Interviewer: The target is a bacterial acireductone dioxygenase, with this sequence: MWSADVELQRDAGDEKILSAYGREIKRLSDEAGYNSIDVFRIAPDNPNRVAFRQKFLAEHTHDEDEVRFFVEGSAAFYLHIGDKVYRVVCTRGDLLSVPAGTPHWFDMGSEPSFTAIRLFVSPEGWVAKFTGSAIAETLPLFESGAASPAVAQA

The starting design is a 90-residue minibinder: MIKIHESPFINVALFKGKLYIQAFYADPKSPVRIDGVPKFSKSESKKIEVSDLENEPEIVEANGEKILLKLENGKLIAYLNGEKIKVVDV

Modelled complex:
């Protein structure tokens, strides 16, 4: 879990967010070679919220590790490992790393509200490669406030 | 890398002299929908050299979004539906 060096207001801009976690970002970047860091933020009034949700709901992989740190809010990652699917609900303070090549999808809910720091080595960690599997359609959807991790047979 | 554009439909990034472009498409035959919107399950990816824009601009269209990328006087310029959204020195 990362902690901020200074208190952040809910409406803090991207630069203040990145500065507040600057020590932890630098440490991880030095260890793993991340050279591109940004902030992804979405609020329930985003007119593209449903389309953004649907963009990530299909099972896909990346050619690099996917690394996200949640500054606030919540969302769920679904990791398809072997014959099981692990539902990982990320909330404030959670750092998630999805290894390269791991089939997964992401559900932000119908009223998405979260802010995440994203770390990249190259755009290969951003480009999605859909697996073609419909497995995500067989698993429960996420809504904000869901608390319990779940494991499902793939 | 420099994020030029990120929407549900089109991603564009600049990294080490290359443009990474990905367009996302819904499967219109999918029975699974959220608020009437089908799941996205297809994408088209392209990686081009920025110098390729010296010959002609690049156009990416998906779901009513149109991104135009062009090179003018050492600057990469991106337009979204006709409006300039980004200028990067290259």
């Amino acid at each position: 879990m990362w902690s901020a060096d200074v208190e952040l207001q809910r409406d803090a801009g991207d630069e203040k967010i990145l500065s507040a976690y600057g020590r932890e970002i630098k440490r991880l970047s030095d260890e793993a070679g991340y050279n591109s860091i940004d902030v992804f933020r979405i609020a329930p009034d985003n007119p593209n919220r449903v389309a953004f949700r649907q963009k990530f709901l299909a099972e896909h992989t990346h050619d690099e590790d996917e690394v996200r740190f949640f500054v606030e809010g919540s969302a769920a990652f679904y990791l398809h490992i072997g014959d099981k699917v692990y539902r990982v609900v990320c909330t404030r303070g959670d750092l998630l790393s999805v290894p390269a090549g791991t089939p997964h999808w992401f559900d932000m809910g119908s009223e998405p509200s979260f802010t995440a720091i994203r770390l990249f080595v190259s755009p290969e960690g951003w480009v999605a490669k859909f697996t073609g599997s419909a497995i995500a359609e067989t698993l429960p959807l996420f809504e904000s406030g869901a608390a319990s991790p779940a494991v499902a047979q793939a | 890398m420099i994020k030029i554009h990120e929407s549900p439909f089109i991603n564009v990034a600049l990294f080490k002299g290359k443009l990474y472009i990905q367009a996302f498409y819904a499967d219109p035959k999918s029975p699974v929908r959220i608020d009437g919107v089908p799941k996205f399950s297809k994408s088209e990816s392209k990686k081009i050299e920025v110098s390729d824009l010296e010959n002609e601009p690049e156009i990416v269209e998906a779901n009513g979004e149109k991104i135009l990328l062009k090179l003018e006087n050492g600057k990469l310029i991106a337009y979204l539906n006709g409006e300039k959204i980004k200028v990067v020195d290259v």

How does it sit?

Designer: Its strands lie across target P123, W126 and F130, while its loops meet the helix carrying target V50, Q54 and K55. Binder K3, E6 and K47 form salt bridges with target D38, R118 and E124, respectively. All structures and binding effects here are computed, not measured.

Interviewer: Each variant alters the parent, the best binder so far. Is P8N tolerated without loss of predicted affinity?

Designer: Yes, predicted affinity is about unchanged, so the parent stays. The loop proline rests against target N48, A51 and F52. Asparagine gives up the latter two but hydrogen-bonds to N48 and, through its backbone, to target K55, which may compensate.

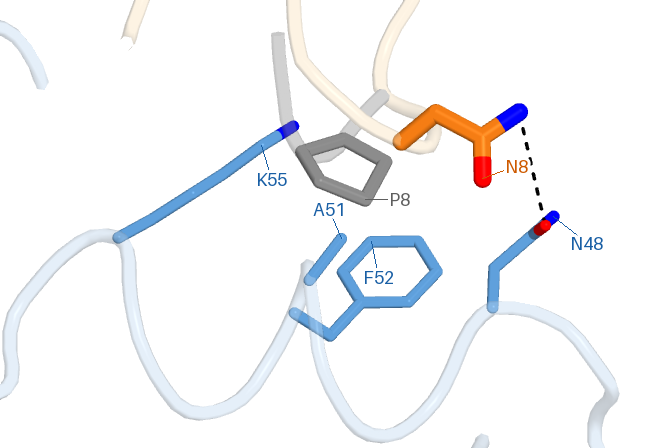
P8N beside target N48, A51, F52 and K55, with the old side chain gray, the new one orange and target residues blue. Dashes in these pictures mark polar contacts in a single prediction; the discussion ignores those that don't recur across predictions.

Interviewer: Should I expect S7D with F40Y to boost binding?

Designer: No, expect little change, and neither is kept. Loop position 7 retains its backbone hydrogen bond to target K55. Tyrosine at loop position 40 still meets target Q54, though it loses the packing against K55.

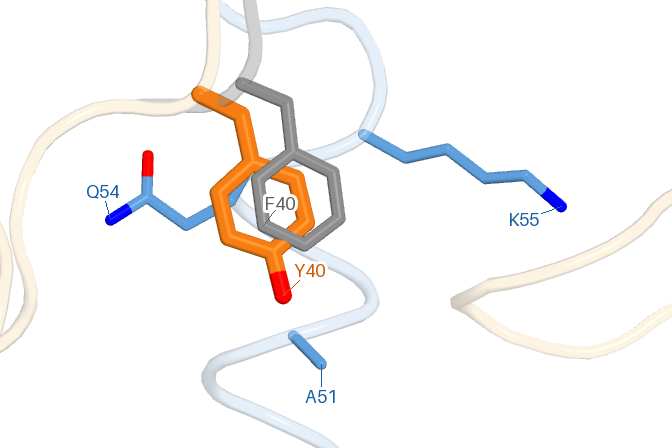
F40Y with target A51, Q54 and K55.

Interviewer: Is binding preserved, improved or reduced following V32K?

Designer: Improved, in the prediction, and this becomes the parent. Both valine and lysine in this loop lie against target E137. A positive charge plausibly suits that acidic neighbor, although no salt bridge appears.

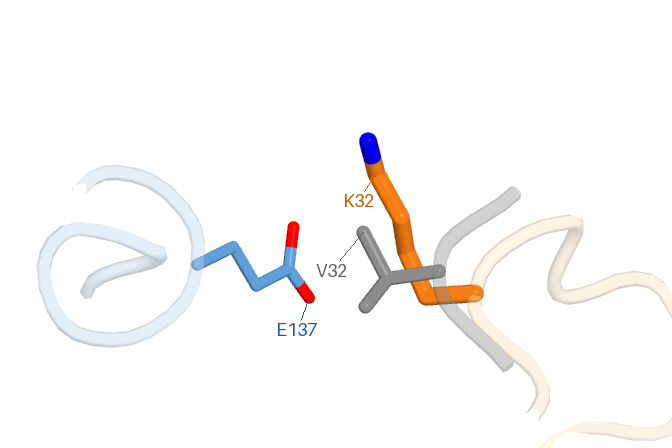
V32K beside target E137.

Interviewer: Is F24D tolerated?

Designer: Yes, with modelled affinity about level, so it isn't carried forward. Like the phenylalanine, aspartate on strand 3 touches target K55 and F130. It adds a salt bridge to K55 while binder N11 loses its hydrogen bond there, perhaps an even trade.

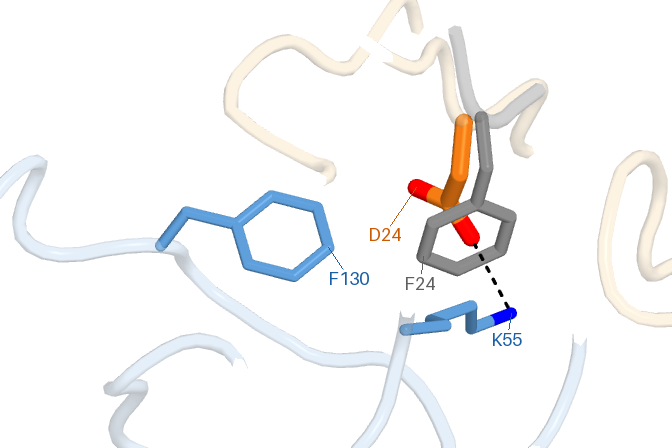
F24D with target K55 and F130.

Interviewer: Should I expect a boost from E6D with F15Y?

Designer: No, expect a large decline. On strand 1, glutamate reaches target F40 and hydrogen-bonds to W126. The shorter aspartate loses both interactions, despite pairing with target R118 and K55. Tyrosine on strand 2 keeps the contacts with target S122 and P123. Lost reach is a plausible cause, but the substitutions aren't separated.

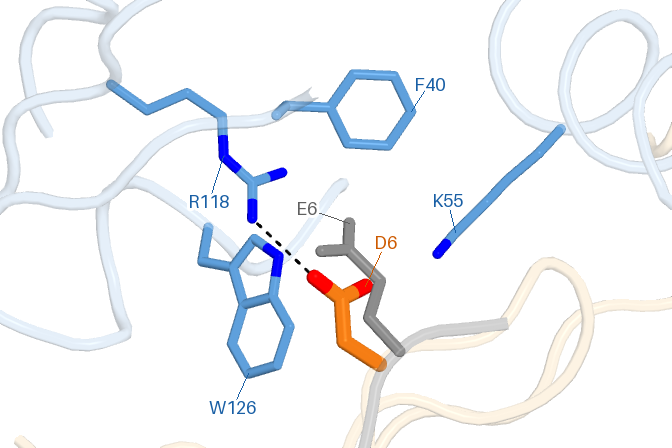
E6D among target F40, K55, R118 and W126.

Interviewer: What happens to binding following F40I with K47M?

Designer: It is predicted to be preserved, and the parent stands. Isoleucine takes over the ring's packing against target Q54 and K55. Methionine on strand 4 gives up the salt bridge to target E124, suggesting that this bridge is dispensable here.

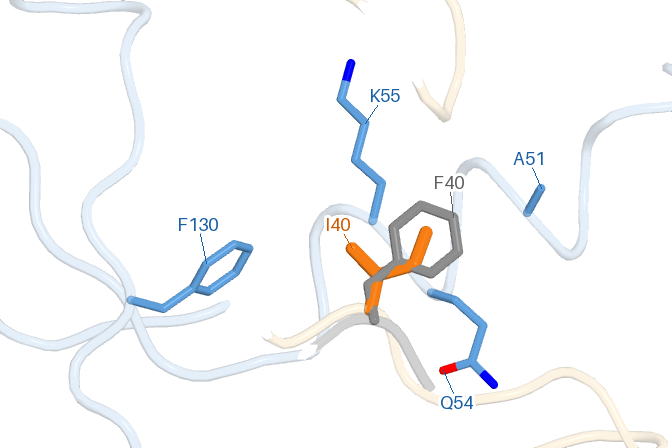
F40I with target A51, Q54, K55 and F130.

Interviewer: Does the binder tolerate S7E?

Designer: No, predicted affinity falls. The backbone hydrogen bond to target K55 disappears, and the binder sits differently, with glutamate against target Y86. Since aspartate is accommodated here alongside F40Y, length may matter more than charge.

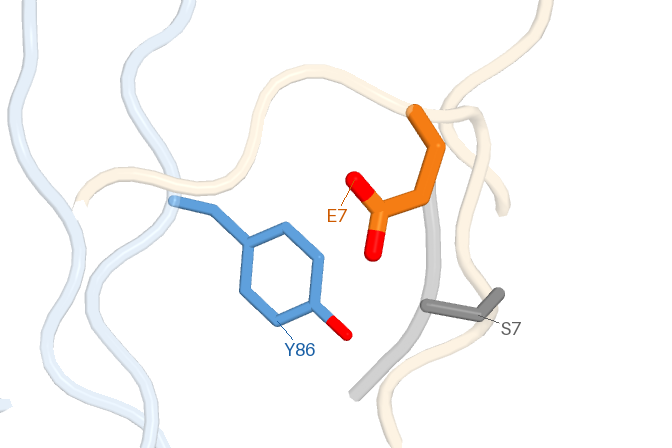
S7E near target Y86, with the old binder laid onto the new pose.

Interviewer: Should I expect N11E with A13K to boost binding?

Designer: Yes, a boost is predicted, and both join V32K in the parent. They sit on strand 2. Position 11 exchanges a hydrogen bond to target K55 for a salt bridge and stops touching target W126. Lysine 13 keeps alanine's contact with W126, despite lying near positive target R118. Charge pairing and a longer chain against the tryptophan could each contribute.

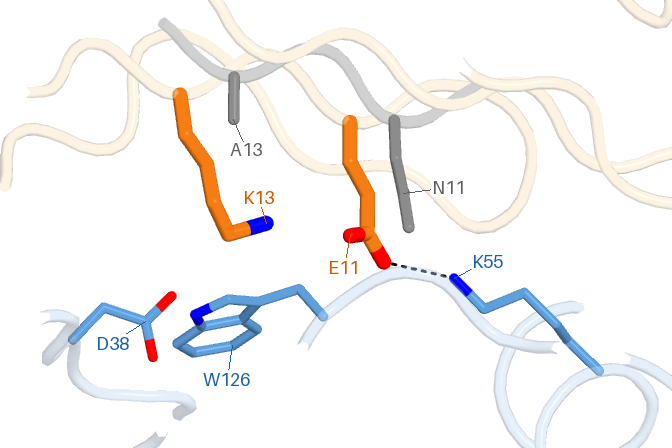
N11E and A13K with target D38, K55 and W126.

Interviewer: Is binding preserved, improved or reduced following Q22G with R33D?

Designer: Sharply reduced, by prediction. In the parent, Q22 on strand 3 hydrogen-bonds to the target backbone at W126 and A128. Loop residue R33 bonds to the backbone of target A136 and leans on E137. Glycine removes the amide side chain, and aspartate could repel E137, but the variant can't be placed reliably, so its contacts are unknown.

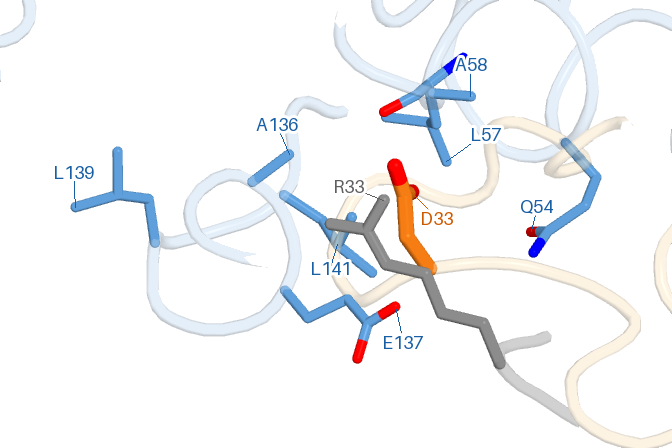
R33D laid onto the earlier design's pose, near target L57, A136 and E137.

Interviewer: Is E6R with K13R tolerated?

Designer: No, computed affinity drops steeply. E6 pairs with target R118 and touches target F40 and F52, whereas arginine there finds no lasting contact. Position 13 still meets target W126. Charge reversal beside R118 is the likelier culprit, though it isn't isolated.

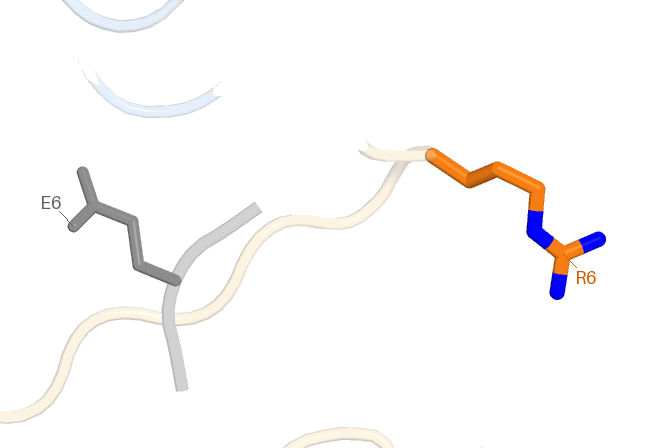
E6R, with the old binder laid onto the new pose and no target residue close enough to draw.

Interviewer: Should I expect a gain from R33Y with V37S?

Designer: No, expect much weaker binding. Tyrosine lies against target Q54 and L57, abandoning arginine's hold on A136 and E137. Loop residue V37 nestles against target V50, A51 and Q54, while the smaller, polar serine only grazes V50 and Q54. Either loss could matter.

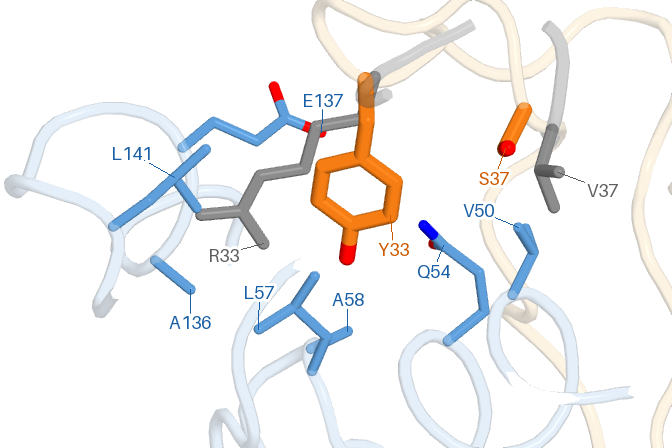
R33Y and V37S with target V50, Q54, L57, A136 and E137.

Interviewer: How does binding fare following Y20K?

Designer: It is greatly reduced in the model. The tyrosine on strand 3 covers target P123 and E124, and with lysine no dependable arrangement emerges. Although lysine might seem suited to E124, I infer that a broad ring against the proline matters more.

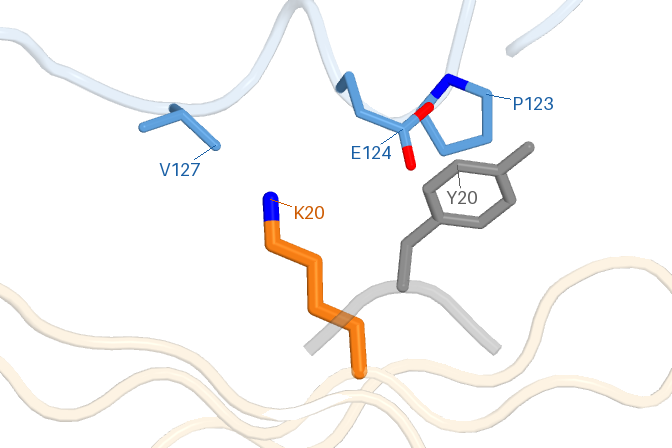
Y20K with target P123, E124 and V127.

Interviewer: Is P8D tolerated without loss of predicted affinity?

Designer: No, the predicted loss is large. The binder adopts another pose, with aspartate away from target N48, A51 and F52 and only brushing K84 and L139. Similarly sized asparagine is tolerated in the starting design, so the negative charge may be the problem.

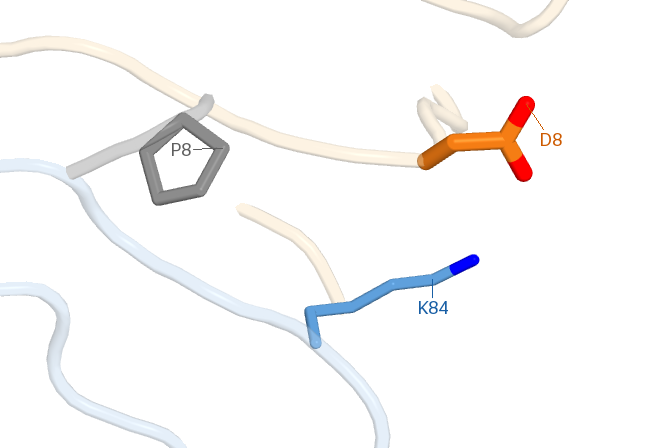
P8D near target K84, with the old binder laid onto the new pose.

Interviewer: Should I expect P8A with R33D to strengthen binding?

Designer: No, expect a steep decline. The binder shifts, and alanine holds none of proline's contacts. Aspartate hydrogen-bonds to target Q54 in place of arginine's contacts with A136 and E137. Every variant replacing R33 fares badly, but each carries a second substitution, so the blame stays uncertain.

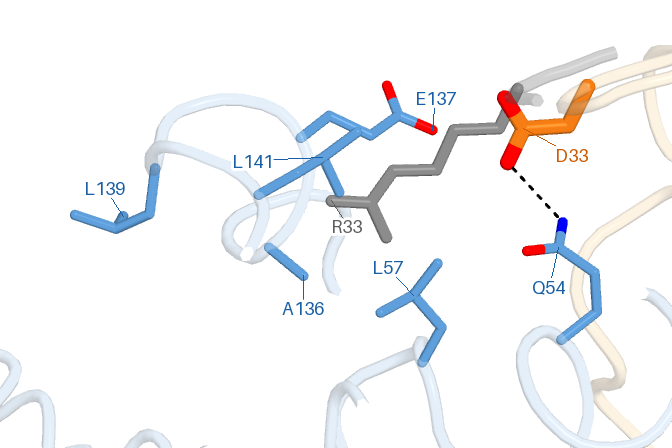
R33D with target Q54, L57, A136 and E137.

Interviewer: Is binding preserved, improved or reduced following E11K with I34F?

Designer: Reduced, according to the prediction. Lysine 11 trades the salt bridge with target K55 for one with D38, close to positive R118. Binder K3 loses its own bridge to D38, perhaps through competition. In the loop, phenylalanine keeps target V50 and R53, leaves Q54 and reaches L57 and L141. The two effects can't be untangled.

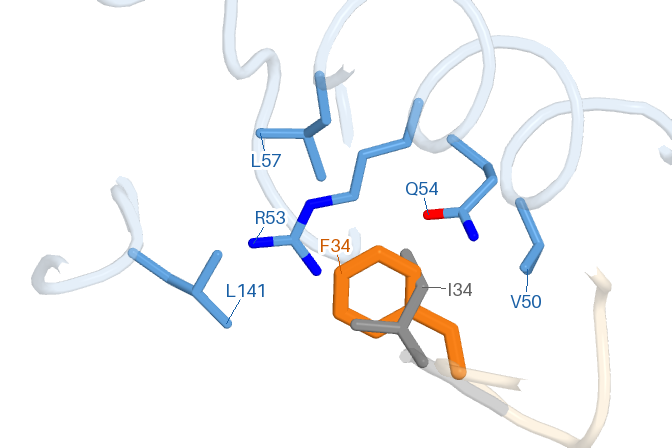
I34F among target V50, R53, Q54, L57 and L141.

Interviewer: Which design is best overall?

Designer: The one carrying V32K, N11E and A13K. It is predicted to bind far better than the start, with a confidently modelled interface.

Its sequence is: MIKIHESPFIEVKLFKGKLYIQAFYADPKSPKRIDGVPKFSKSESKKIEVSDLENEPEIVEANGEKILLKLENGKLIAYLNGEKIKVVDV

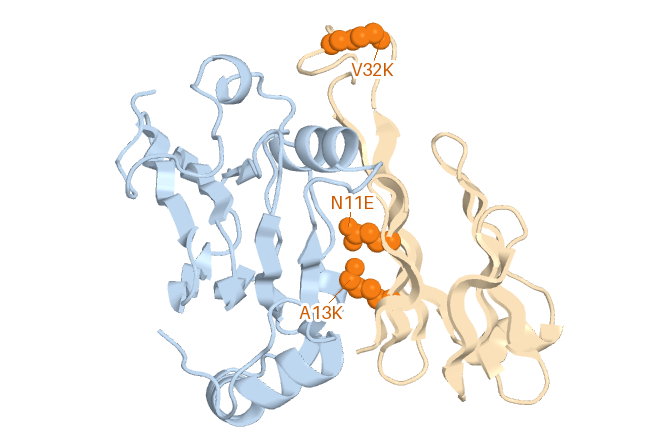
The whole final complex, with the target pale blue, the binder pale orange and the side chains of E11, K13 and K32 as orange spheres.

Interviewer: What does this target want from a binder?

Designer: The predictions favor glutamates at binder positions 6 and 11, facing target R118 and K55, with lysine 13 against target W126. They also favor lysine at 32, although it has no steady contact in the final complex. For packing, they favor tyrosine 20 over target P123, with proline 8 and valine 37 against the helix around target A51. Binder Q22 and R33 supply hydrogen bonds to the target backbone and look worth keeping. The evidence at 6, 11, 13, 22, 33 and 37 comes only from paired substitutions.

Binder positions 24, 40 and 47 appear more forgiving. The predictions argue against glutamate at 7, aspartate at 8 and lysine at 20, and more tentatively against shortening E6 or reversing the charge at 6, 11 or 33.